Side-chain replacements in a nanobody directed at a DUF86 domain-containing protein

The starting design was a nanobody (VHH) that lay against a largely helical surface of a DUF86 domain-containing protein from Aurantimonadaceae, using all three CDRs and part of its framework. All structures and binding outcomes described here were computed, not measured. Residues are numbered sequentially along each chain, without an antibody numbering scheme.

Target sequence: MNKELREVLSALHEACARVARLSGRMSWESVRDDEVHELALAKAIELVGEMAYQLRGGFPDFVAAHPDIPFVEAATMRHRLVHSYDTLDPRRLWLTATTSVPKLRRQLEPILIDVGEPLS

Starting nanobody sequence: QVQLQESGGGSVQPGGSLTLSCAASGYTLSRRDVGWFRQAPGKENEGVAAIDDDGSITTYADSVKGRFTISRDNAKDTVYLRMNSLKPEDTAIYYCASLALPNSDNPWDLYWGQGTQVTVSS

The predicted pose of the binder on its target:
Amino acid sequence: MNKELREVLSALHEACARVARLSGRMSWESVRDDEVHELALAKAIELVGEMAYQLRGGFPDFVAAHPDIPFVEAATMRHRLVHSYDTLDPRRLWLTATTSVPKLRRQLEPILIDVGEPLS
Amino acid sequence: QVQLQESGGGSVQPGGSLTLSCAASGYTLSRRDVGWFRQAPGKENEGVAAIDDDGSITTYADSVKGRFTISRDNAKDTVYLRMNSLKPEDTAIYYCASLALPNSDNPWDLYWGQGTQVTVSS
């Protein structure tokens, strides 16, 4: 696997792991009621979207080879989830952080394990 | 038109059980993440439970852990919320919501149901 591709995939996985760490320190009530928690979670999700956007733009053949992983949808996180008035819905943030992002993290792990294989 | 429909609400005594169902028309739930939310009178909307598209990831609010179970039957295109050990504070209108379909203009928007009333009377 290309070194640059591996680095972007690792960064995407780390961004997903950050969402898990943040949401694990939060409750539904804190995401609803605490603007600091809401904005921190929204920014963490935006970073997942940014890394997915870079992957799609830099490695389109890789993305096309994995249609079961929602890279294209994840790339929209950086714009649609956190864009001004409509992206500050704590219900969207909570559902995304507790289902979609953890699933993306799990889907990346087999690929990252495979990159430990020598290319010869 | 996409419409989600909740069912299974009703009245029950404290300690009782109910199972809510969420189904869609014009839309397939089997490929989407689904959440349950509730709204009690005079209170803010509250997340209850969430399940991913194949049921491998579930999450619960602290207030319902150990009492509520979210599940899905993708052959029936239905998501369930089994509620055990119900308390008066669980009284609310319960809504299901799903993330938008893949390839929609807004894949992270929520589609909502009409709600079903759950009443736990002491």

In CDR1, D33 hydrogen-bonded to target T99 and S100. In CDR2, D52, D53 and D54 formed salt bridges with target K103, while I57 rested against target P102 and K103. CDR3 placed W108 among target E73, T76, M77, L81 and S100, and L110 against target R91 and R92. Framework residues F37 and W112 also met target R91. Each candidate was made from the best design up to that point, the incumbent, and compared with it.

With S56Y, binding to the target was predicted to be poorer. The CDR2 serine had only grazed target R106, and the tyrosine variant could not be placed reliably on the target. A large ring may not fit at this edge of the interface.

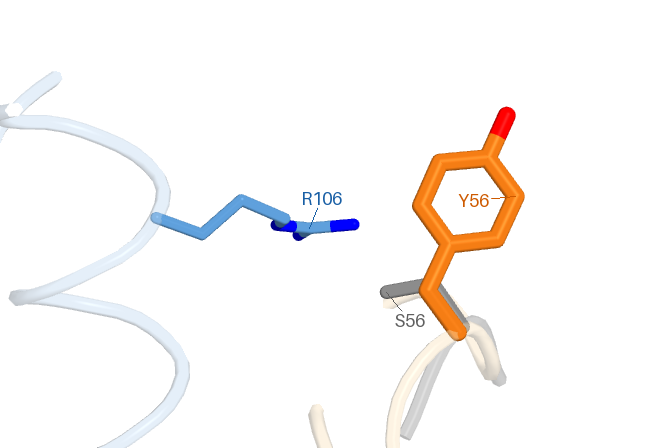
S56Y beside target R106, with the old side chain in gray, the new one in orange and target residues in blue. These views use one predicted model apiece and draw its polar contacts as dashes; the text counts only contacts that most of the models share.

Compared with the incumbent, the binder carrying I57D showed a loss of predicted affinity. The aspartate formed a salt bridge with target R106 but gave up the isoleucine's packing against target P102 and K103, and binder W108 lost its hydrogen bonds to target E73 and T76. An exposed ion pair was probably inadequate compensation for nonpolar contact.

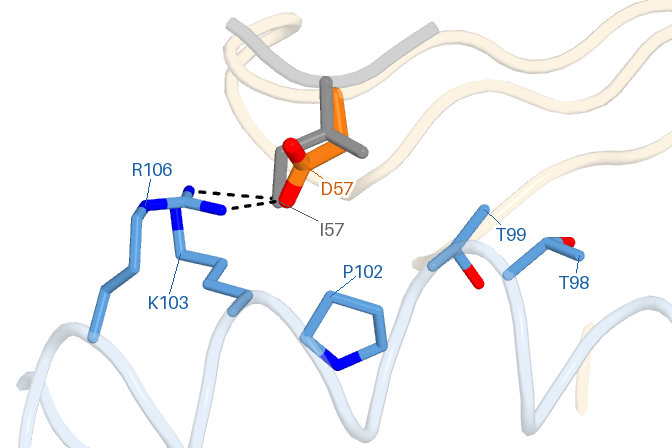
I57D with target P102, K103 and R106.

When D105F was introduced, modelled binding declined. The CDR3 aspartate had made a backbone hydrogen bond to target R80, whereas the variant had no dependable binding mode. A bulky hydrophobic group may have disturbed the loop, although no contacts were available to confirm this.

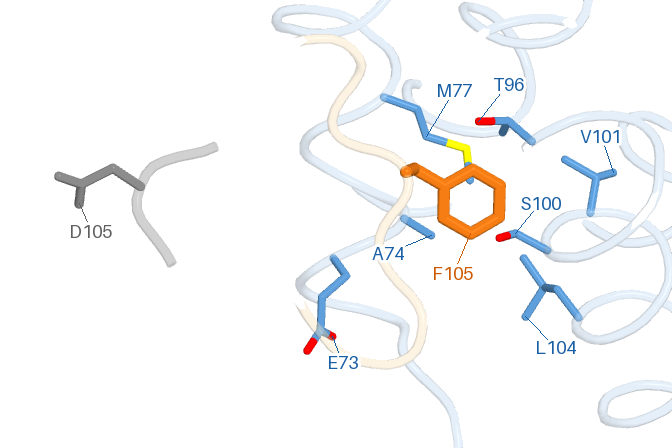
D105F laid onto the earlier design's pose, with target residues including E73, M77 and S100.

For the G35F/L110W variant, the computed strength of binding fell sharply. G35 in CDR1 had just brushed target L95, and L110 in CDR3 had lain against target R91 and R92. No convincing complex emerged with both enlarged. Crowding was a plausible cause, but it could not be assigned to either position.

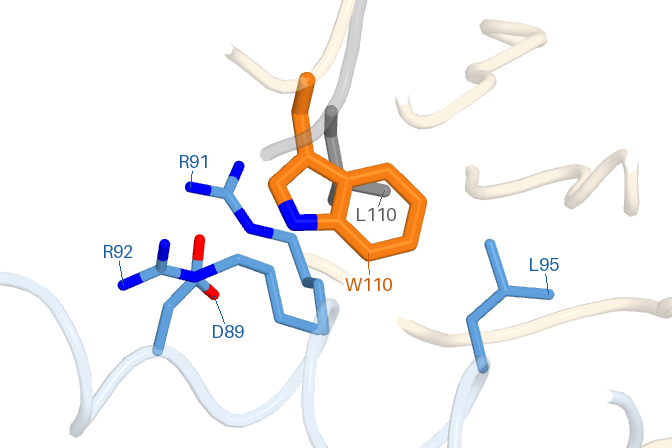
L110W laid onto the earlier design's pose, with target D89, R91, R92 and L95.

Predicted affinity for I57V/D109T was essentially unaltered. The valine kept the contact with target P102 but no longer reached target K103, and the threonine in CDR3 gave up the salt bridge from D109 to target R92. Both losses appeared tolerable, perhaps offset by new packing elsewhere, such as binder F37 against target W28. The incumbent was retained.

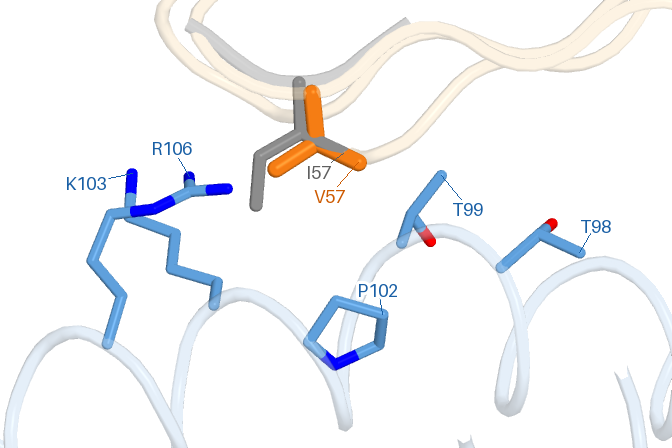
I57V with target P102, K103 and R106.

With D54F installed, the nanobody was expected to be an inferior binder. The replacement removed a CDR2 carboxylate that had paired with target K103, and the variant's position on the target became uncertain. Phenylalanine cannot balance the lysine's charge, which may explain the loss.

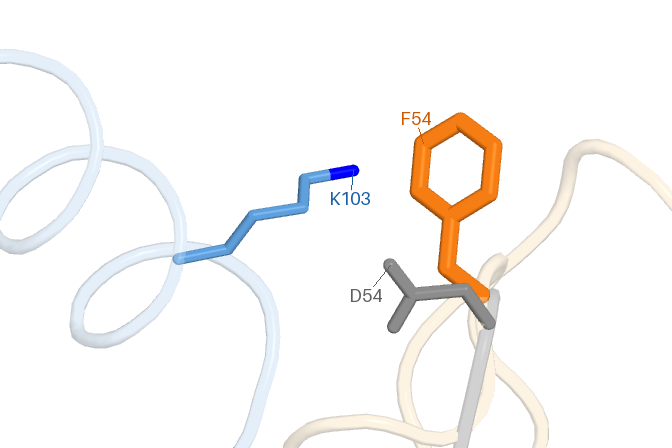
D54F beside target K103.

With D54R/L110G, binding was predicted to be much poorer. Arginine put a positive charge where the aspartate had paired with target K103, and glycine removed the side chain that had covered target R91 and R92. No reliable complex was obtained. Charge repulsion and lost packing could each have contributed.

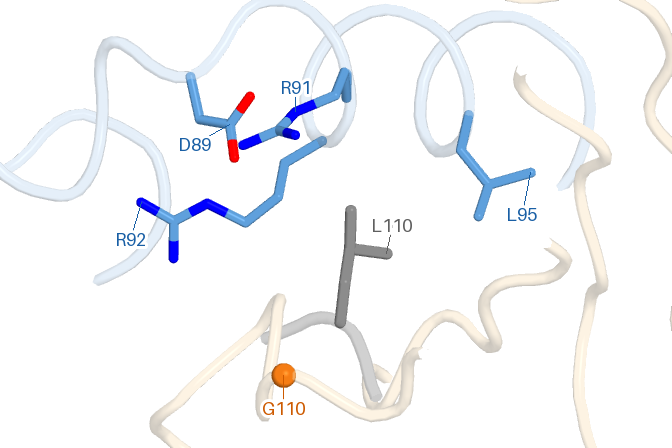
L110G laid onto the earlier design's pose, with target D89, R91, R92 and L95.

Compared with the incumbent, the binder carrying D105Q showed little change in predicted affinity, and it was not adopted. The backbone hydrogen bond to target R80 disappeared, and the glutamine found no lasting partner. Neither that bond nor the negative charge seemed important, so the earlier cost of phenylalanine more likely reflected its ring.

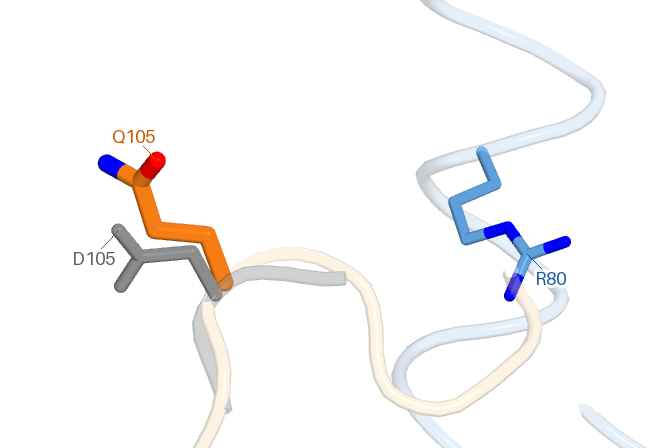
D105Q beside target R80.

When D33S was introduced, modelled binding improved greatly. Like the aspartate, the CDR1 serine hydrogen-bonded to target T99 and S100, and it added contact with target L95. The bond to the backbone of target S100 was lost, as were the hydrogen bonds from binder W108 to target E73 and T76. A carboxylate is costly to strip of water among uncharged neighbors, so a small hydroxyl probably met the same polar needs more cheaply. This candidate became the incumbent.

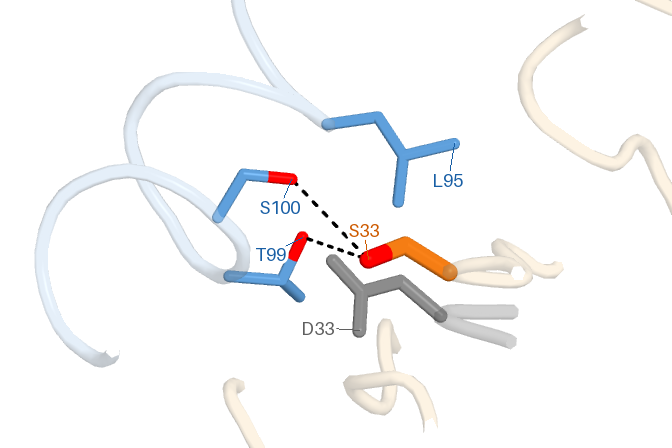
D33S with target L95, T99 and S100.

For the R31K variant, the computed strength of binding stayed about the same. Neither residue at this CDR1 position engaged the target consistently, and the positive charge was conserved. The replacement was not kept.

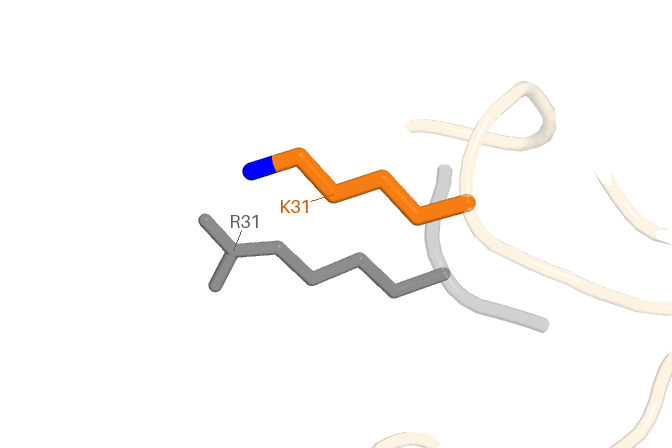
R31K, with no target residue close enough to be drawn.

Predicted affinity for D105N was effectively unaltered. In the current incumbent, D105 no longer made a persistent target contact, and neither did the asparagine. A hydrogen bond appeared between binder S56 and target R106 without evident benefit. As with glutamine, a neutral polar residue was tolerated, and the incumbent stood.

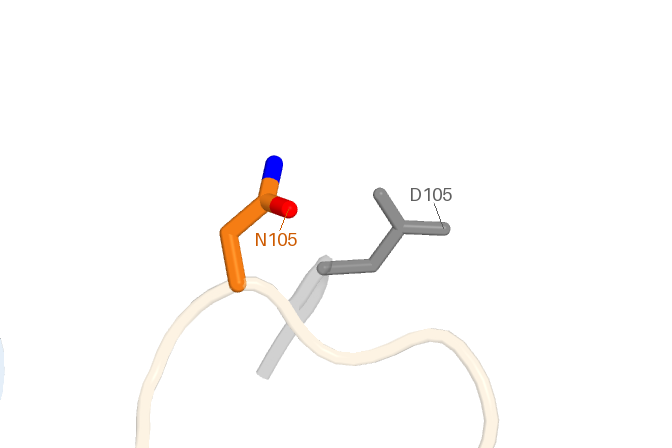
D105N with the old binder laid onto the new pose and no target residue near enough to be drawn.

With S33D/P107I installed, the nanobody was expected to be a weaker binder. The restored aspartate hydrogen-bonded to target T99 and S100. In CDR3, the isoleucine lay against target T76 and R80 but lacked the proline's backbone hydrogen bond to target R92, and binder L110 also lost touch with that arginine. The result agreed with the earlier preference for serine at position 33, though the separate effect of P107I remained unknown.

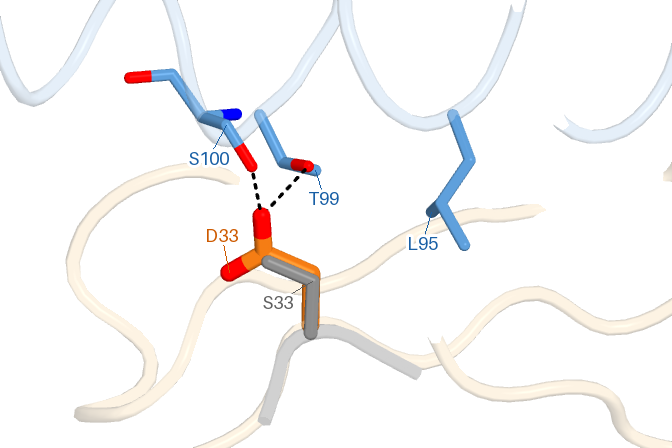
S33D with target L95, T99 and S100.

With D109E, binding was predicted to be better. The aspartate had by then been making a backbone hydrogen bond to target R92, whereas the longer glutamate held no regular target contact. Elsewhere, binder L101 gained packing against target P70, E73 and M77, while binder S33 and L110 lost contact with target L95 and R92, respectively. The benefit was therefore probably indirect, arising from a resettled CDR3. D109E was carried forward with D33S.

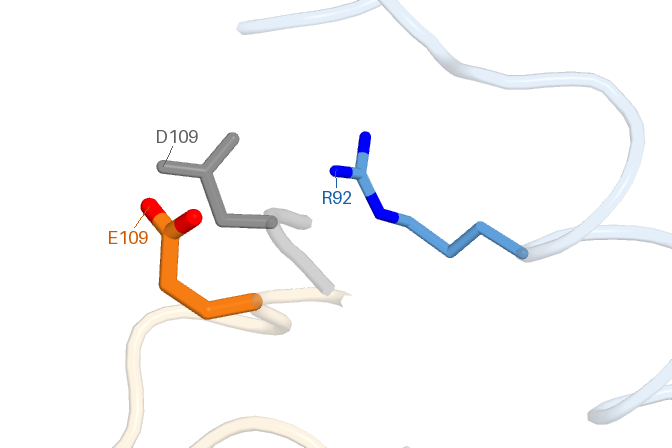
D109E beside target R92.

Compared with the incumbent, the binder carrying I57L/L110P showed a large loss of predicted affinity. Leucine at position 57 preserved the contacts with target P102, K103 and R106. The proline met target R92 in place of R91, and binder L101 withdrew from target P70 and E73. Because proline restricts the backbone, distortion of CDR3 was the likelier explanation, but neither replacement was tested alone.

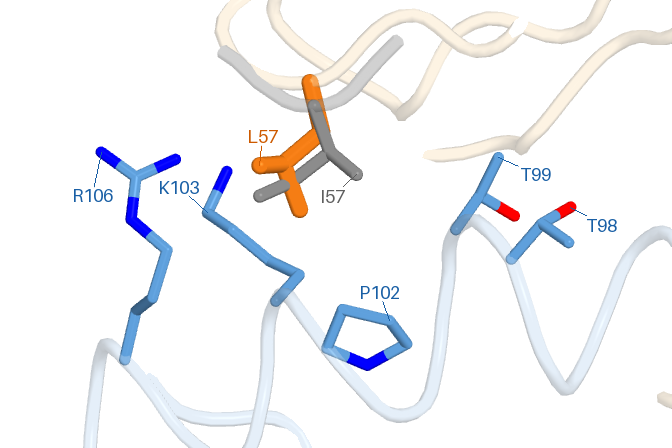
I57L with target P102, K103 and R106.

When A50N/D52S was introduced, modelled binding improved. In CDR2, the asparagine lay against target L95, whereas the alanine had touched target W94. D52 had by then been resting against target T99 without its original salt bridge, and the serine kept that contact. New interactions included a backbone hydrogen bond from binder G47 to target E29 and packing of binder L99 against target T96. Removing an unpaired charge may have helped, as inferred at position 33, although the two effects could not be separated. Both replacements entered the incumbent.

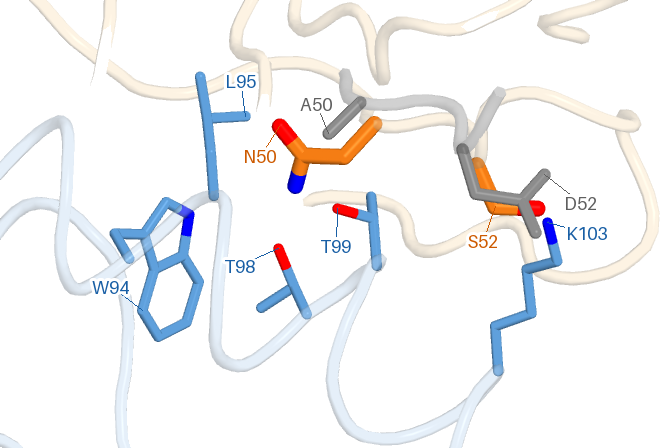
A50N/D52S with target W94, L95, T98, T99 and K103.

For the L101A variant, the computed strength of binding dropped steeply. The CDR3 leucine had spanned target P70, E73 and S100, and alanine maintained none of these contacts. Binder P102 also lost its packing against target T76 and M77, and binder W108 lost a hydrogen bond to target T96. The leucine thus appeared both to cover the target and to support the surrounding loop.

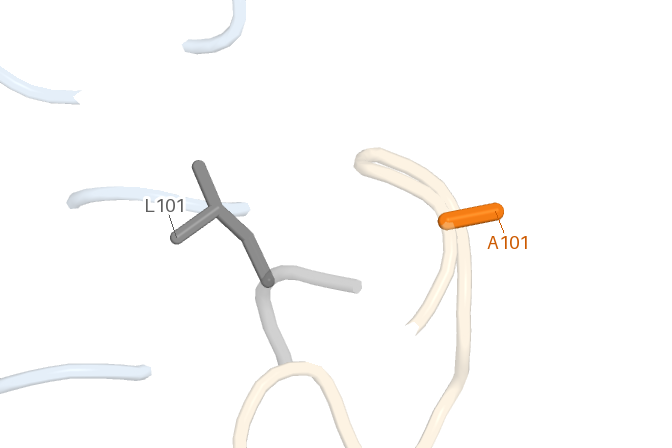
L101A with the old binder laid onto the new pose and no target residue within drawing range.

Predicted affinity for L99W was severely compromised. This CDR3 leucine had fitted against target R92, L95 and T96. Tryptophan retained L95 and T96 but lost R92, and the hydrogen bond from binder W108 to target T96 was again absent. The indole was probably too large to occupy the site without displacing its neighbors.

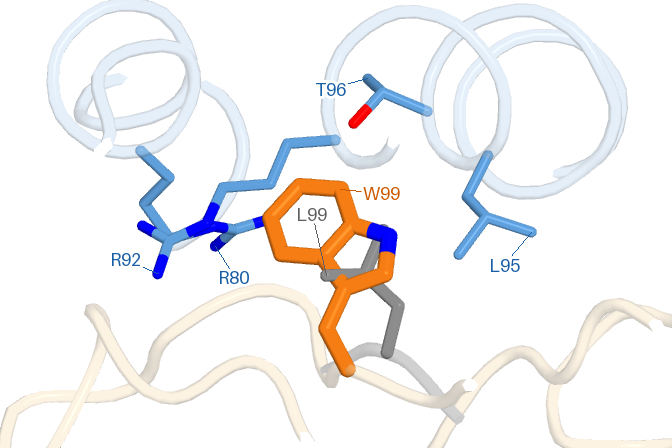
L99W with target R80, R92, L95 and T96.

The best design overall was D33S/A50N/D52S/D109E. It was predicted to bind far better than the starting nanobody, and its interface was modelled with confidence.

Final nanobody sequence: QVQLQESGGGSVQPGGSLTLSCAASGYTLSRRSVGWFRQAPGKENEGVANISDDGSITTYADSVKGRFTISRDNAKDTVYLRMNSLKPEDTAIYYCASLALPNSDNPWELYWGQGTQVTVSS

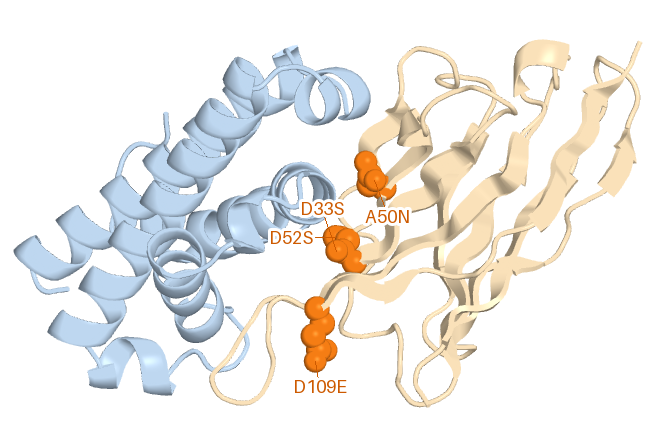
The whole final complex, with the target in pale blue, the binder in pale orange and side chains that differ from the start as orange spheres.

The predictions favored a closely fitted, hydrophobic CDR3 on this target. Binder L99 covered target R92, L95 and T96, and binder L101 covered target P70, E73 and S100; enlarging the former or shortening the latter was heavily penalized. Binder W108, which was never replaced, reached target I45, M77, R80, L81, R92 and T96, while framework F37 met target W28 and W94. Leucine was the safest choice at binder position 110, against target R91, although its replacements were only examined in pairs. Glutamate was preferred to aspartate at position 109, apparently for its effect on the loop.

Near target L95 and T99, the predictions favored small, neutral polar side chains, most clearly serine at binder position 33, and also N50 and S52 as a pair. Negative charge appeared useful where it had a partner, as with binder D53 and D54 at target K103, while position 57 suited an aliphatic residue against target P102. Position 31 accepted lysine and position 105 accepted amides without predicted gain. The modelled results argued against aromatic rings at binder positions 54, 56, 99 and 105, against unpaired carboxylates facing target T99, and against trading the nonpolar contact at position 57 for a salt bridge.